The target is thioredoxin from Rhodopirellula.

Target sequence: MEEDKPLMVVVGAPWCPACETLKKTTIANMQNSGELDGVSVALVDRDAEPELAKTLMENEKMIPQIILYSKTEDGRWSRRKLTGYQPVQPVRSLIKRVTATLGRG

Starting nanobody binder, numbered sequentially along the chain: QVQLQESGGGLVQAGDSLRLSCAASGRTSSIILIGWFRQAPGKEREFVAGILWIGGSTHYADFVKGRFTISRDNVKNTVYLQMNSLKPEDTAVYYCAAVALRPGGKLERLIYYWGQGTQVTVSS

Folding the sequences together gives this model.
């Protein structure tokens, strides 16, 4: 992962139908279309990685979660999150907010 | 590949403090989280504390909350565990672990790297 590249973490579980649908439709479609080429994407299984998942999820326990980390111009990381199943449009908008926040100039 | 080296362990008395260090090298840009685990003789390894490499969010096991603080020096790629008010039951080998993105493929997968461990012994 490049240090300035945004990181999208998808937290879910294999027994979670909404999580599997998110991975197999929304995430897969965006991956195939190239929309995620500028973003590092990691899939986290809450049960296989419980301590990582707890750190990422903070106080929210609902899955799936899509958590997007990006580095702002001042060197700090911002965190934005979507909870529950998401179609492409909200995820696309989340990515655009992060790239727009980094600015074009 | 990520390599981790722990340091700072030792023998202390109950109530003392210790600061453990975990220096990361290699593909450190792939690290998502560094955490500390501990293992006492005859017991299973258990989570102590973790810090996200990105963003700095922390998580602590309930049994050590309030006594231990995890932190990171972004320049040195080093994570610290400040251990205060140590008790004999804190005696264990403390391991640093990194969760990192495996490069390649369409979706990145996670892998774990472990240090060799550093002994902490707390006498009463």
């Amino acid at each position: 992962m490049e240090e300035d590249k945004p990181l999208m973490v998808v937290v879910g579980a294999p027994w979670c139908p909404a999580c599997e649908t998110l991975k197999k439709t929304t995430i897969a479609n965006m991956q195939n279309s190239g929309e995620l080429d500028g973003v590092s994407v990691a899939l986290v299984d809450r049960d296989a990685e419980p301590e990582l998942a707890k750190t990422l999820m903070e106080n929210e326990k609902m899955i799936p979660q899509i958590i997007l980390y990006s580095k702002t111009e001042d060197g700090r990381w911002s965190r934005r999150k979507l909870t529950g199943y998401q179609p492409v449009q909200p995820v696309r908008s989340l990515i655009k907010r992060v790239t727009a926040t980094l600015g074009r100039g | 590949q990520v390599q981790l080296q722990e340091s700072g362990g030792g023998l202390v008395q109950a109530g003392d403090s210790l600061r453990l260090s975990c220096a990361a090298s290699g593909r450190t840009s792939s690290i998502i989280l560094i955490g500390w685990f501990r293992q006492a003789p005859g017991k299973e390894r258990e989570f102590v504390a973790g810090i996200l490499w990105i963003g700095g969010s922390t998580h602590y096991a309930d049994f050590v909350k309030g006594r231990f603080t995890i932190s990171r020096d972004n320049v040195k790629n080093t994570v610290y565990l400040q251990m205060n008010s140590l008790k004999p039951e804190d005696t264990a080998v403390y391991y640093c672990a990194a969760v990192a993105l495996r490069p390649g493929g369409k979706l990145e997968r996670l892998i774990y790297y472990w240090g060799q461990g550093t002994q902490v012994t707390v006498s009463s």

All structures and binding effects described here are computed predictions, not measurements.

## Variant 1: L33I

Binder Leu33, in CDR1, rests against the target's helical Leu52 and Thr55. It seems that L33I is unfavorable to predicted binding. Ile33 keeps those contacts and adds target Leu56, but binder Lys106 loses target Gln31. The earlier branching of isoleucine may slightly reseat the binder.

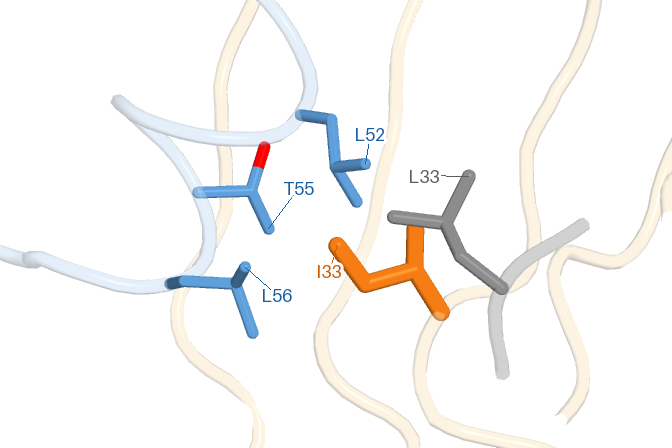
L33I beside target Leu52, Thr55 and Leu56, with the old side chain gray, the new one orange and target residues blue. Each close-up shows one of several predicted models, with close polar atoms joined by dashes; a bond that most other predictions lack is treated as absent in the text.

## Variant 2: L101T

Leu101, in the binder's CDR3, contacts target Met1. Variant L101T shows a loss in computed affinity. Thr101 only grazes Met1, probably because it is shorter and more polar than leucine.

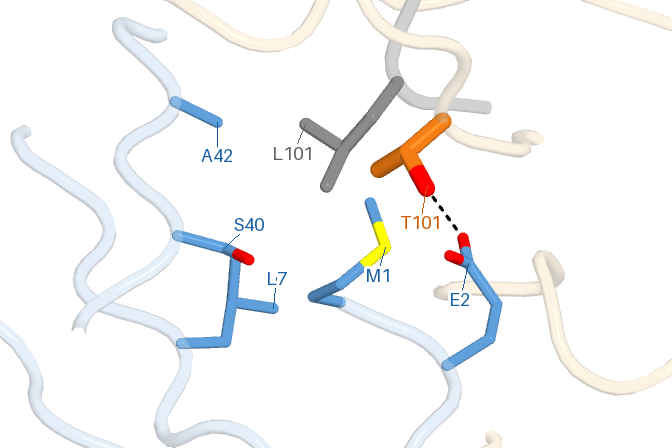
L101T with target Met1, Leu7 and Ala42.

## Variant 3: S57Y

Binder Ser57, in CDR2, hydrogen-bonds to target Glu58. With S57Y, predicted binding gets worse. The tyrosine lies against Glu58 without that bond, and its ring is likely a poor partner for a carboxylate.

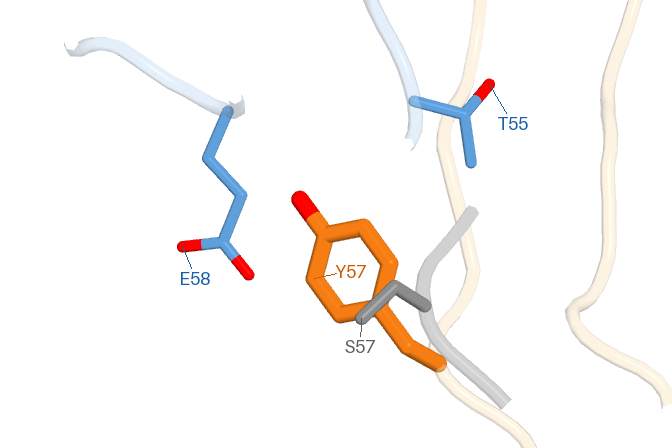
S57Y with target Thr55 and Glu58.

## Variant 4: S30A/K106N

Binder Ser30 (CDR1) brushes target Met1, while Lys106 (CDR3) contacts target Gln31 and forms a backbone hydrogen bond to it. S30A/K106N appears unfavorable to modelled binding. Ala30 has no stable contact, and Asn106 only skims target Val41. Losing Gln31 may matter, though neither mutation is tested alone.

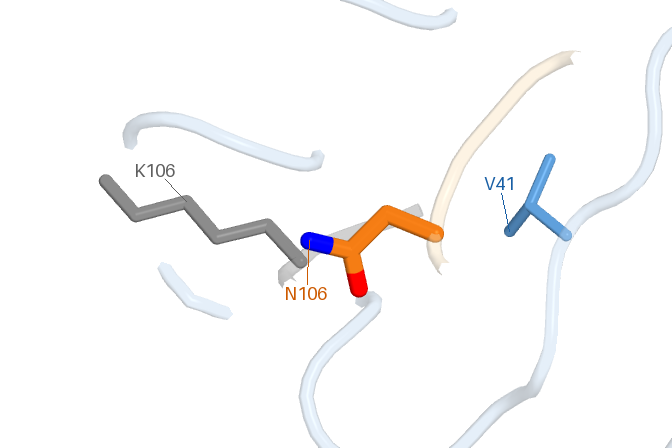
K106N near target Val41, with the old binder laid onto the new pose.

## Variant 5: L52G/E108R

Binder Leu52 (CDR2) covers target Thr55 and Leu56. Binder Glu108 (CDR3) lies along the target strand at Ser40 and Val41, pairing with the Val41 backbone. L52G/E108R brings a loss in predicted affinity. Arg108 keeps only the backbone bond and Gly52 scarcely reaches Thr55, so reduced packing at both sites is a plausible cause.

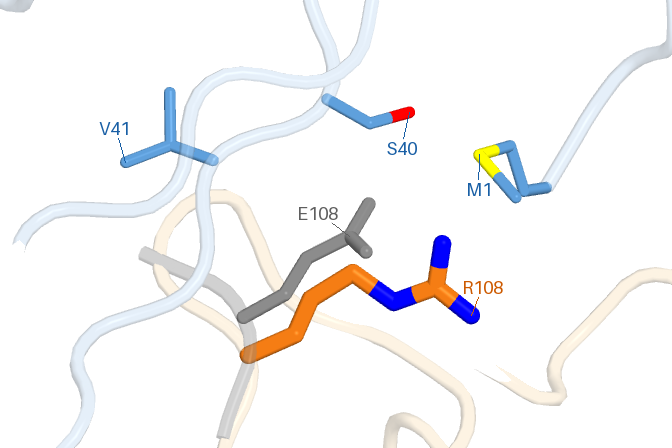
E108R with target Met1, Ser40 and Val41.

## Variant 6: L110P

Binder Leu110, in CDR3, sits loosely over target Ala42, Leu43, Val44 and Leu52. With L110P, computed binding gets better, and the variant becomes the current lead. Pro110 meets target Glu49, and the backbone bond from binder Glu108 moves from target Val41 to Leu43. Proline may stiffen the loop in a useful shape, outweighing the lost bond between binder Lys106 and target Gln31.

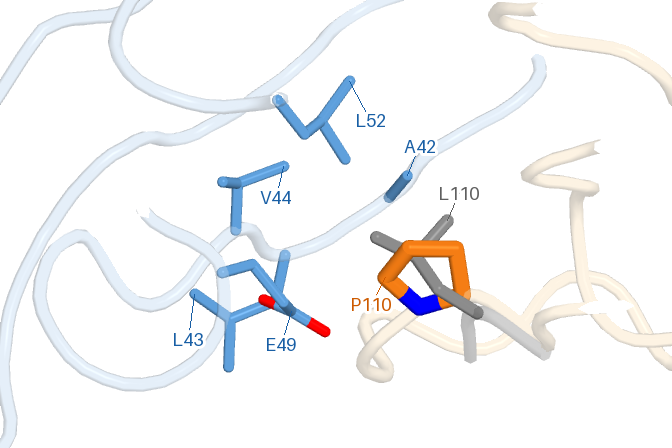
L110P with target Leu43, Val44, Glu49 and Leu52.

## Variant 7: S29D/L107M

Binder Ser29 (CDR1) contacts target Glu2, and Leu107 (CDR3) nestles among target Ile27, Gln31, Val41 and Leu43. In the current lead, S29D/L107M seems strongly unfavorable to predicted binding. Met107 keeps these neighbors and adds a backbone bond to Val41, so its contacts do not explain the drop. Asp29 may be repelled by the target's acidic N-terminus, but its effect is not isolated.

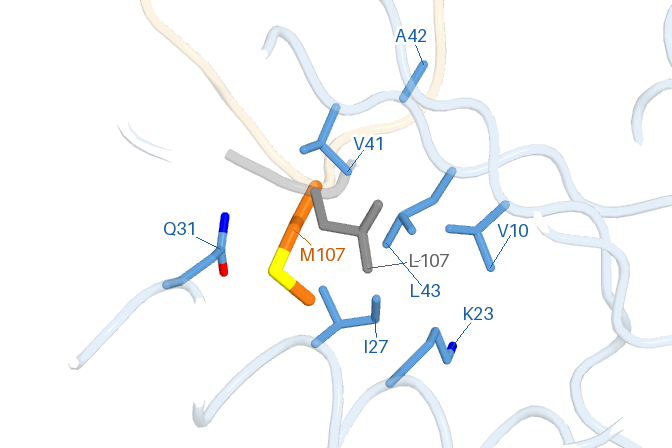
L107M with target Ile27, Gln31, Val41 and Leu43.

## Variant 8: L52F/H59K/V99R/R109G

In CDR2, binder Leu52 and His59 cover target Lys54, Thr55 and Leu56. In CDR3, Val99 grazes target Leu52, and Arg109 lies loosely near target Asp45 and Glu49. The combination gives a large loss in computed affinity. The binder cannot be placed reliably, so the new contacts are unknown and no single mutation can be blamed.

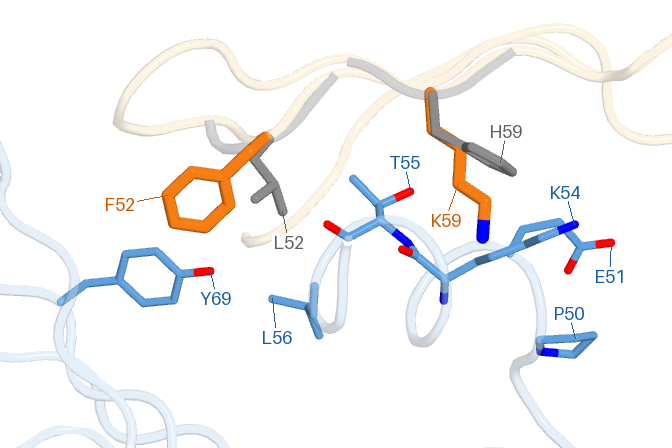
L52F/H59K near target Lys54, Thr55 and Leu56, with the variant laid onto the earlier design's pose.

## Variant 9: I54P

Binder Ile54, in CDR2, touches the target's strand residues Leu7, Tyr69 and Trp77. With I54P, predicted binding improves, and the mutation is carried forward. Pro54 gives up Leu7 but retains the aromatics, while binder Ile32 gains target Val9, Leu56 and Tyr69. The compact proline ring suits aromatic faces and may let CDR1 approach more closely.

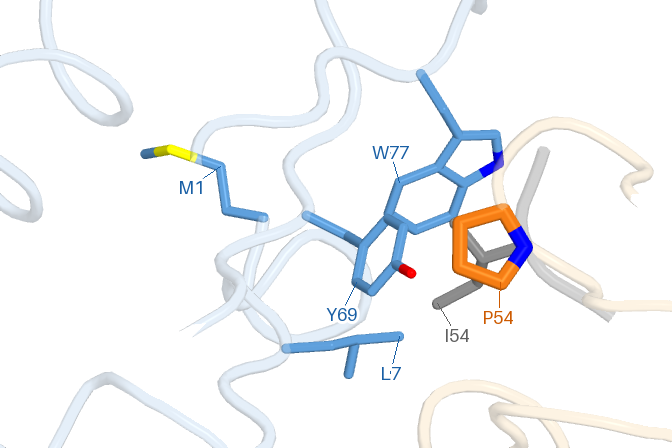
I54P with target Leu7, Tyr69 and Trp77.

## Variant 10: R109E

Binder Arg109 makes only light contact with target Leu43, Ala48 and Glu49. R109E appears strongly unfavorable to modelled binding. Glu109 puts a negative charge near target Asp45 and Glu49, and binder Ile32 loses its recent contacts. Repulsion is the likely cause, so even a loosely packed residue can matter through its charge.

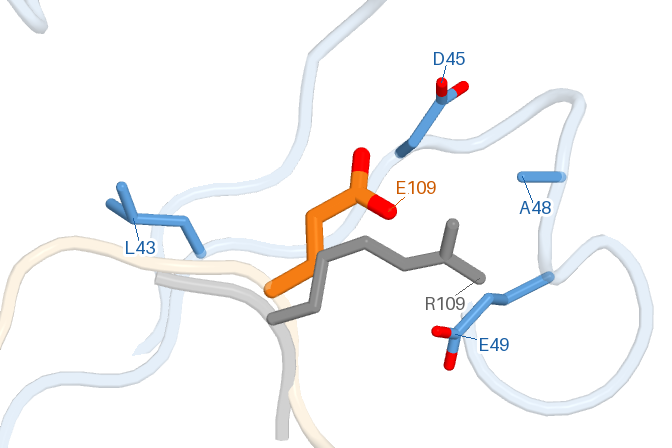
R109E with target Asp45 and Glu49.

## Variant 11: S57G/H59Q/E108Y/Y112R

Binder Ser57 hydrogen-bonds to target Glu58, His59 to target Glu51, and Tyr112 (CDR3) to target Glu49. Binder Glu108 pairs with the target Leu43 backbone. Together the mutations give a gain in predicted affinity, and all are kept.

The pose shifts. Tyr108 covers target Met1, Ser40, Val41 and Ala42, pairing with the backbone of Val41 and Leu43. Arg112 forms salt bridges with target Glu49 and Glu51. Gln59 stays against target Lys54 and Thr55, while Gly57 gives up its bond. Closer strand pairing and complementary charge may both help, but their shares cannot be separated.

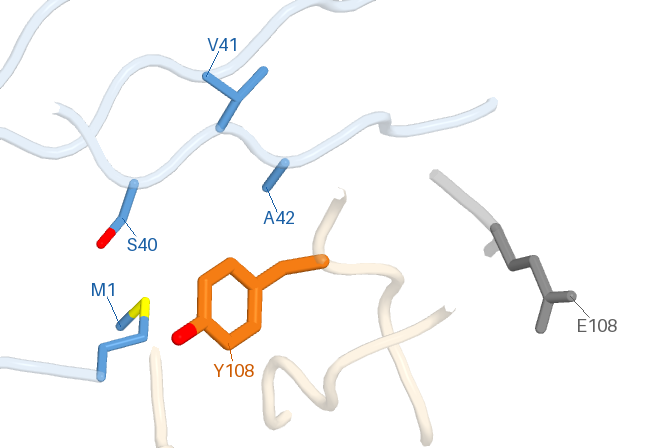
E108Y with target Met1, Ser40, Val41 and Ala42, with the old binder laid onto the new pose.

## Variant 12: V99W/L107Y

Binder Val99 now touches target Glu49, and Leu107 contacts target Val41 and Leu43. With V99W/L107Y, computed binding gets better, and this variant takes over as the current lead. Trp99 hydrogen-bonds to target Glu49 and spreads over Glu51 and Leu52. Tyr107 extends to target Ile27, and binder Pro110 gains target Val44. The larger rings probably fill spare room, though either could supply most of the gain.

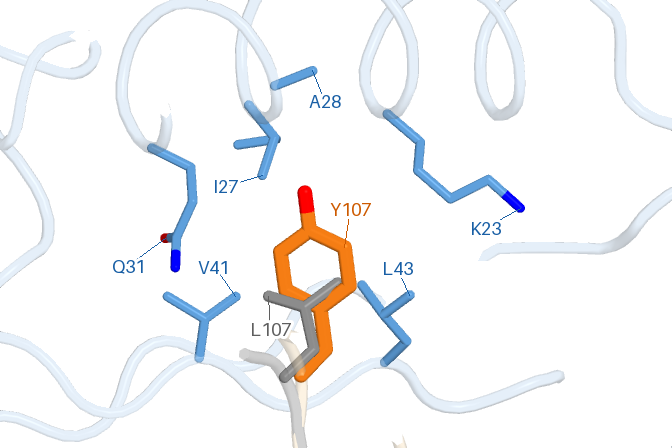
L107Y with target Ile27, Val41 and Leu43.

## Variant 13: G55W/Y107M

Binder Gly55 (CDR2) skims target Trp77, and Tyr107 sits against target Ile27, Val41 and Leu43. G55W/Y107M seems unfavorable to predicted binding. Trp55 hydrogen-bonds to target Glu58 and reaches Tyr69, Trp77, Ser78 and Arg79, while Met107 adds target Gln31. However, binder Gln59 loses its bond to the target Glu51 backbone, and Trp99 loses packing against target Glu49. The new contacts may come at the expense of better ones.

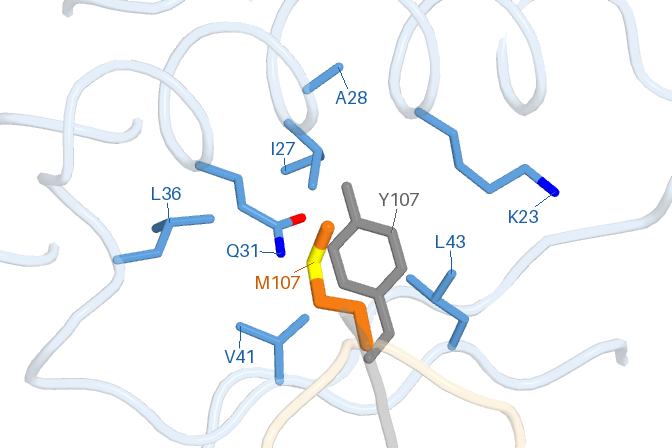
Y107M with target Ile27, Gln31, Val41 and Leu43.

## Variant 14: L33N/L52V/G55S/G57I

Binder Leu33 and Leu52 together cover target Leu52, Thr55 and Leu56, while Gly55 and Gly57 lightly touch target Trp77 and Thr55, respectively. The variant shows a loss in modelled affinity. Val52 and Ser55 reach target Tyr69, and Ile57 meets target Glu58 and Arg79. Asn33 loses target Thr55, and binder Gln59 again loses its bond to target Glu51. Polar asparagine beside target Leu52 is one possible cost among several.

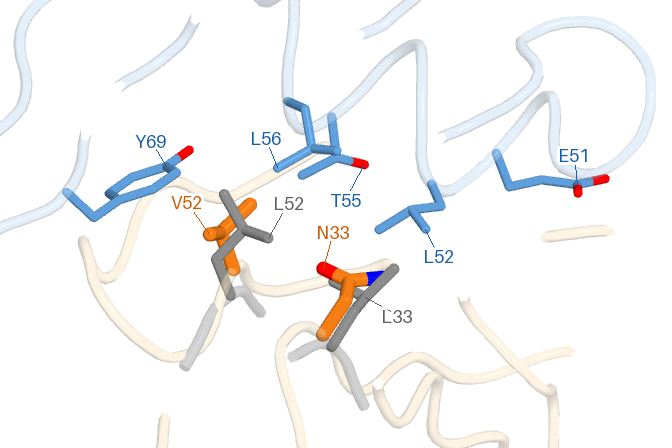
L33N/L52V with target Leu52, Thr55, Leu56 and Tyr69.

## Variant 15: L52W

Binder Leu52 rests on target Thr55 and Leu56. With L52W, predicted binding gets much worse. Trp52 keeps both contacts and reaches target Tyr69, which binder Pro54 loses. The backbone bond made by binder Gln59 moves from target Glu51 to Thr55. The indole is probably too bulky and displaces the rest of CDR2.

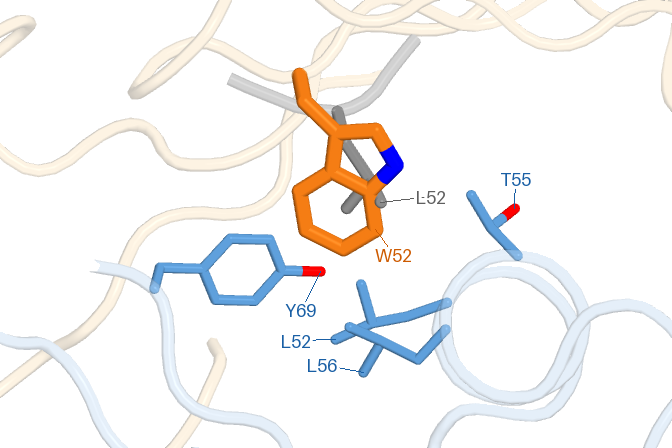
L52W with target Thr55, Leu56 and Tyr69.

## Variant 16: G55Q/Y108L

Binder Gly55 grazes target Trp77, and Tyr108 runs along target Ser40 to Leu43. G55Q/Y108L appears inconsequential for computed binding and is not kept. Gln55 meets target Tyr69 and Arg79. Leu108 loses target Ser40 but preserves the backbone pairing with Val41 and Leu43. That pairing may matter more than the ring, unless the mutations offset each other.

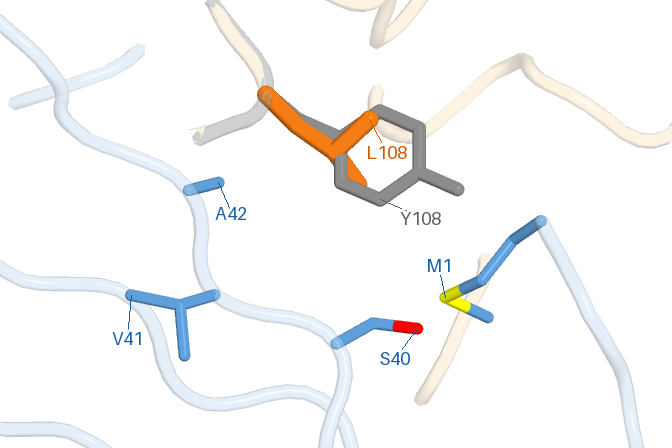
Y108L with target Ser40, Val41 and Ala42.

## Variant 17: P110L/R112V

Binder Pro110 contacts target Val44, Glu49 and Leu52, and Arg112 bridges target Glu49 and Glu51. P110L/R112V produces a large loss in predicted affinity. Leu110 loses Val44, and Val112 cannot form salt bridges. Binder Trp99 loses packing against both glutamates, and Tyr108 its backbone bond to target Leu43. Removing both rigidity and charge likely loosens CDR3.

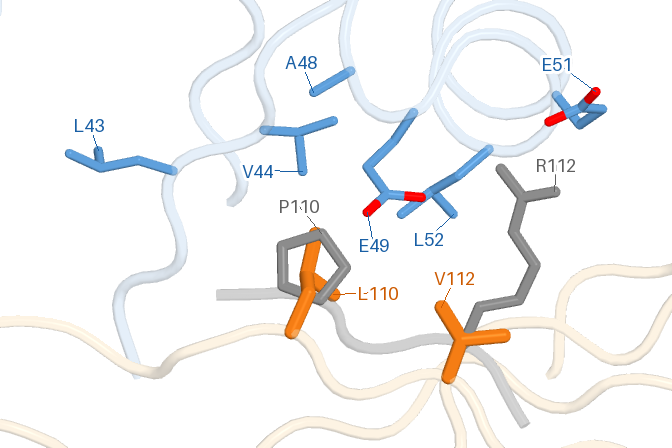
P110L/R112V with target Val44, Glu49, Glu51 and Leu52.

## Variant 18: I31L/L52G/Y108H/P110I

Binder Ile31 (CDR1) has no stable target contact. Binder Leu52 covers target Thr55 and Leu56, Tyr108 pairs with the target strand, and Pro110 touches target Val44, Glu49 and Leu52. With these mutations, modelled binding gets much worse. Leu31 stays out of contact, and Ile110 keeps the proline's neighbors. His108 hydrogen-bonds to target Ser40 but loses the Leu43 pairing. Gly52 leaves target Leu56 uncovered, and binder Gln59 loses its hydrogen bonds, suggesting that CDR2 and CDR3 both suffer.

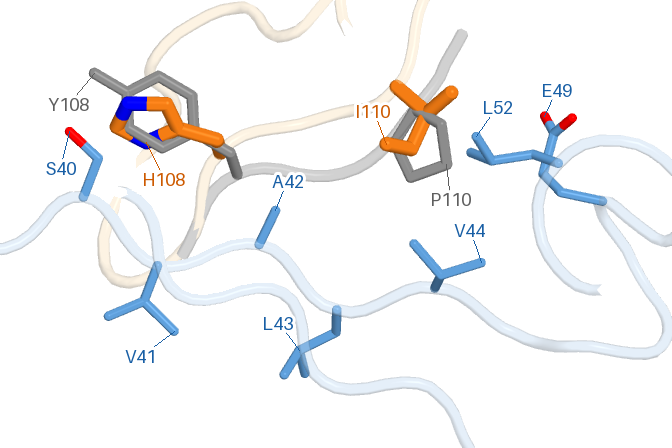
Y108H/P110I with target Ser40, Val41, Leu43, Val44 and Glu49.

## Variant 19: S29I

Binder Ser29 lightly touches target Met1. S29I seems inconsequential for predicted binding and is not kept. Ile29 contacts target Glu3, but a hydrocarbon side chain probably gains little from this charged, peripheral site.

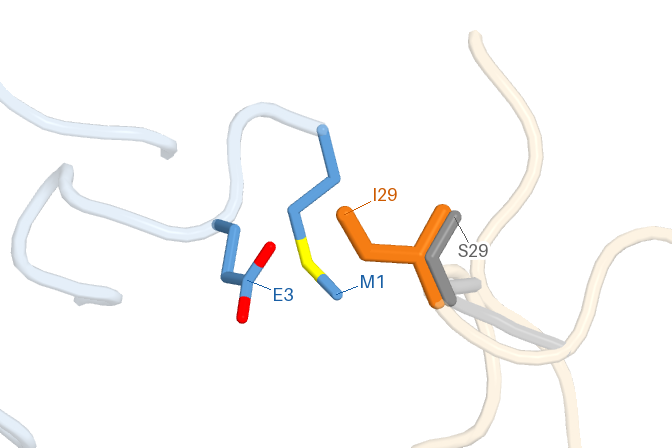
S29I with target Met1 and Glu3.

## Best design and target preferences

The best design is variant 12, which carries I54P/S57G/H59Q/V99W/L107Y/E108Y/L110P/Y112R. It is predicted to bind far better than the starting nanobody, with a confidently modelled interface.

Final sequence: QVQLQESGGGLVQAGDSLRLSCAASGRTSSIILIGWFRQAPGKEREFVAGILWPGGGTQYADFVKGRFTISRDNVKNTVYLQMNSLKPEDTAVYYCAAWALRPGGKYYRPIRYWGQGTQVTVSS

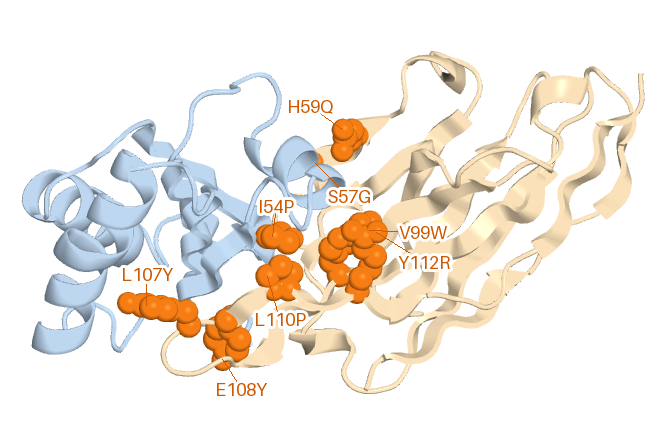
The final complex, with the target pale blue, the binder pale orange and the side chains that differ from the start as orange spheres.

Along the target's Ser40 to Val44 strand, the predictions favor a CDR3 that pairs with the backbone through binder position 108, where tyrosine or perhaps leucine serves. Proline is preferred at binder position 110 and leucine over threonine at 101, while the best design sets Tyr107 against target Ile27, Val41 and Leu43.

Around target Asp45, Glu49 and Glu51, the predictions favor positive charge and hydrogen-bond donors, supplied by binder Arg109, Arg112 and Trp99. On the helix bearing target Leu52, Thr55 and Leu56, they favor leucines at binder positions 33 and 52, with Gln59 adding hydrogen bonds. Target Tyr69 and Trp77 suit a compact proline at binder position 54.

The clearest things to avoid in the binder are negative charge at 109, tryptophan at 52, and removing Pro110 and Arg112 together. Every variant replacing binder Leu52 is predicted to bind worse, and extra contacts from positions 29 and 55 bring no computed gain in the variants tried.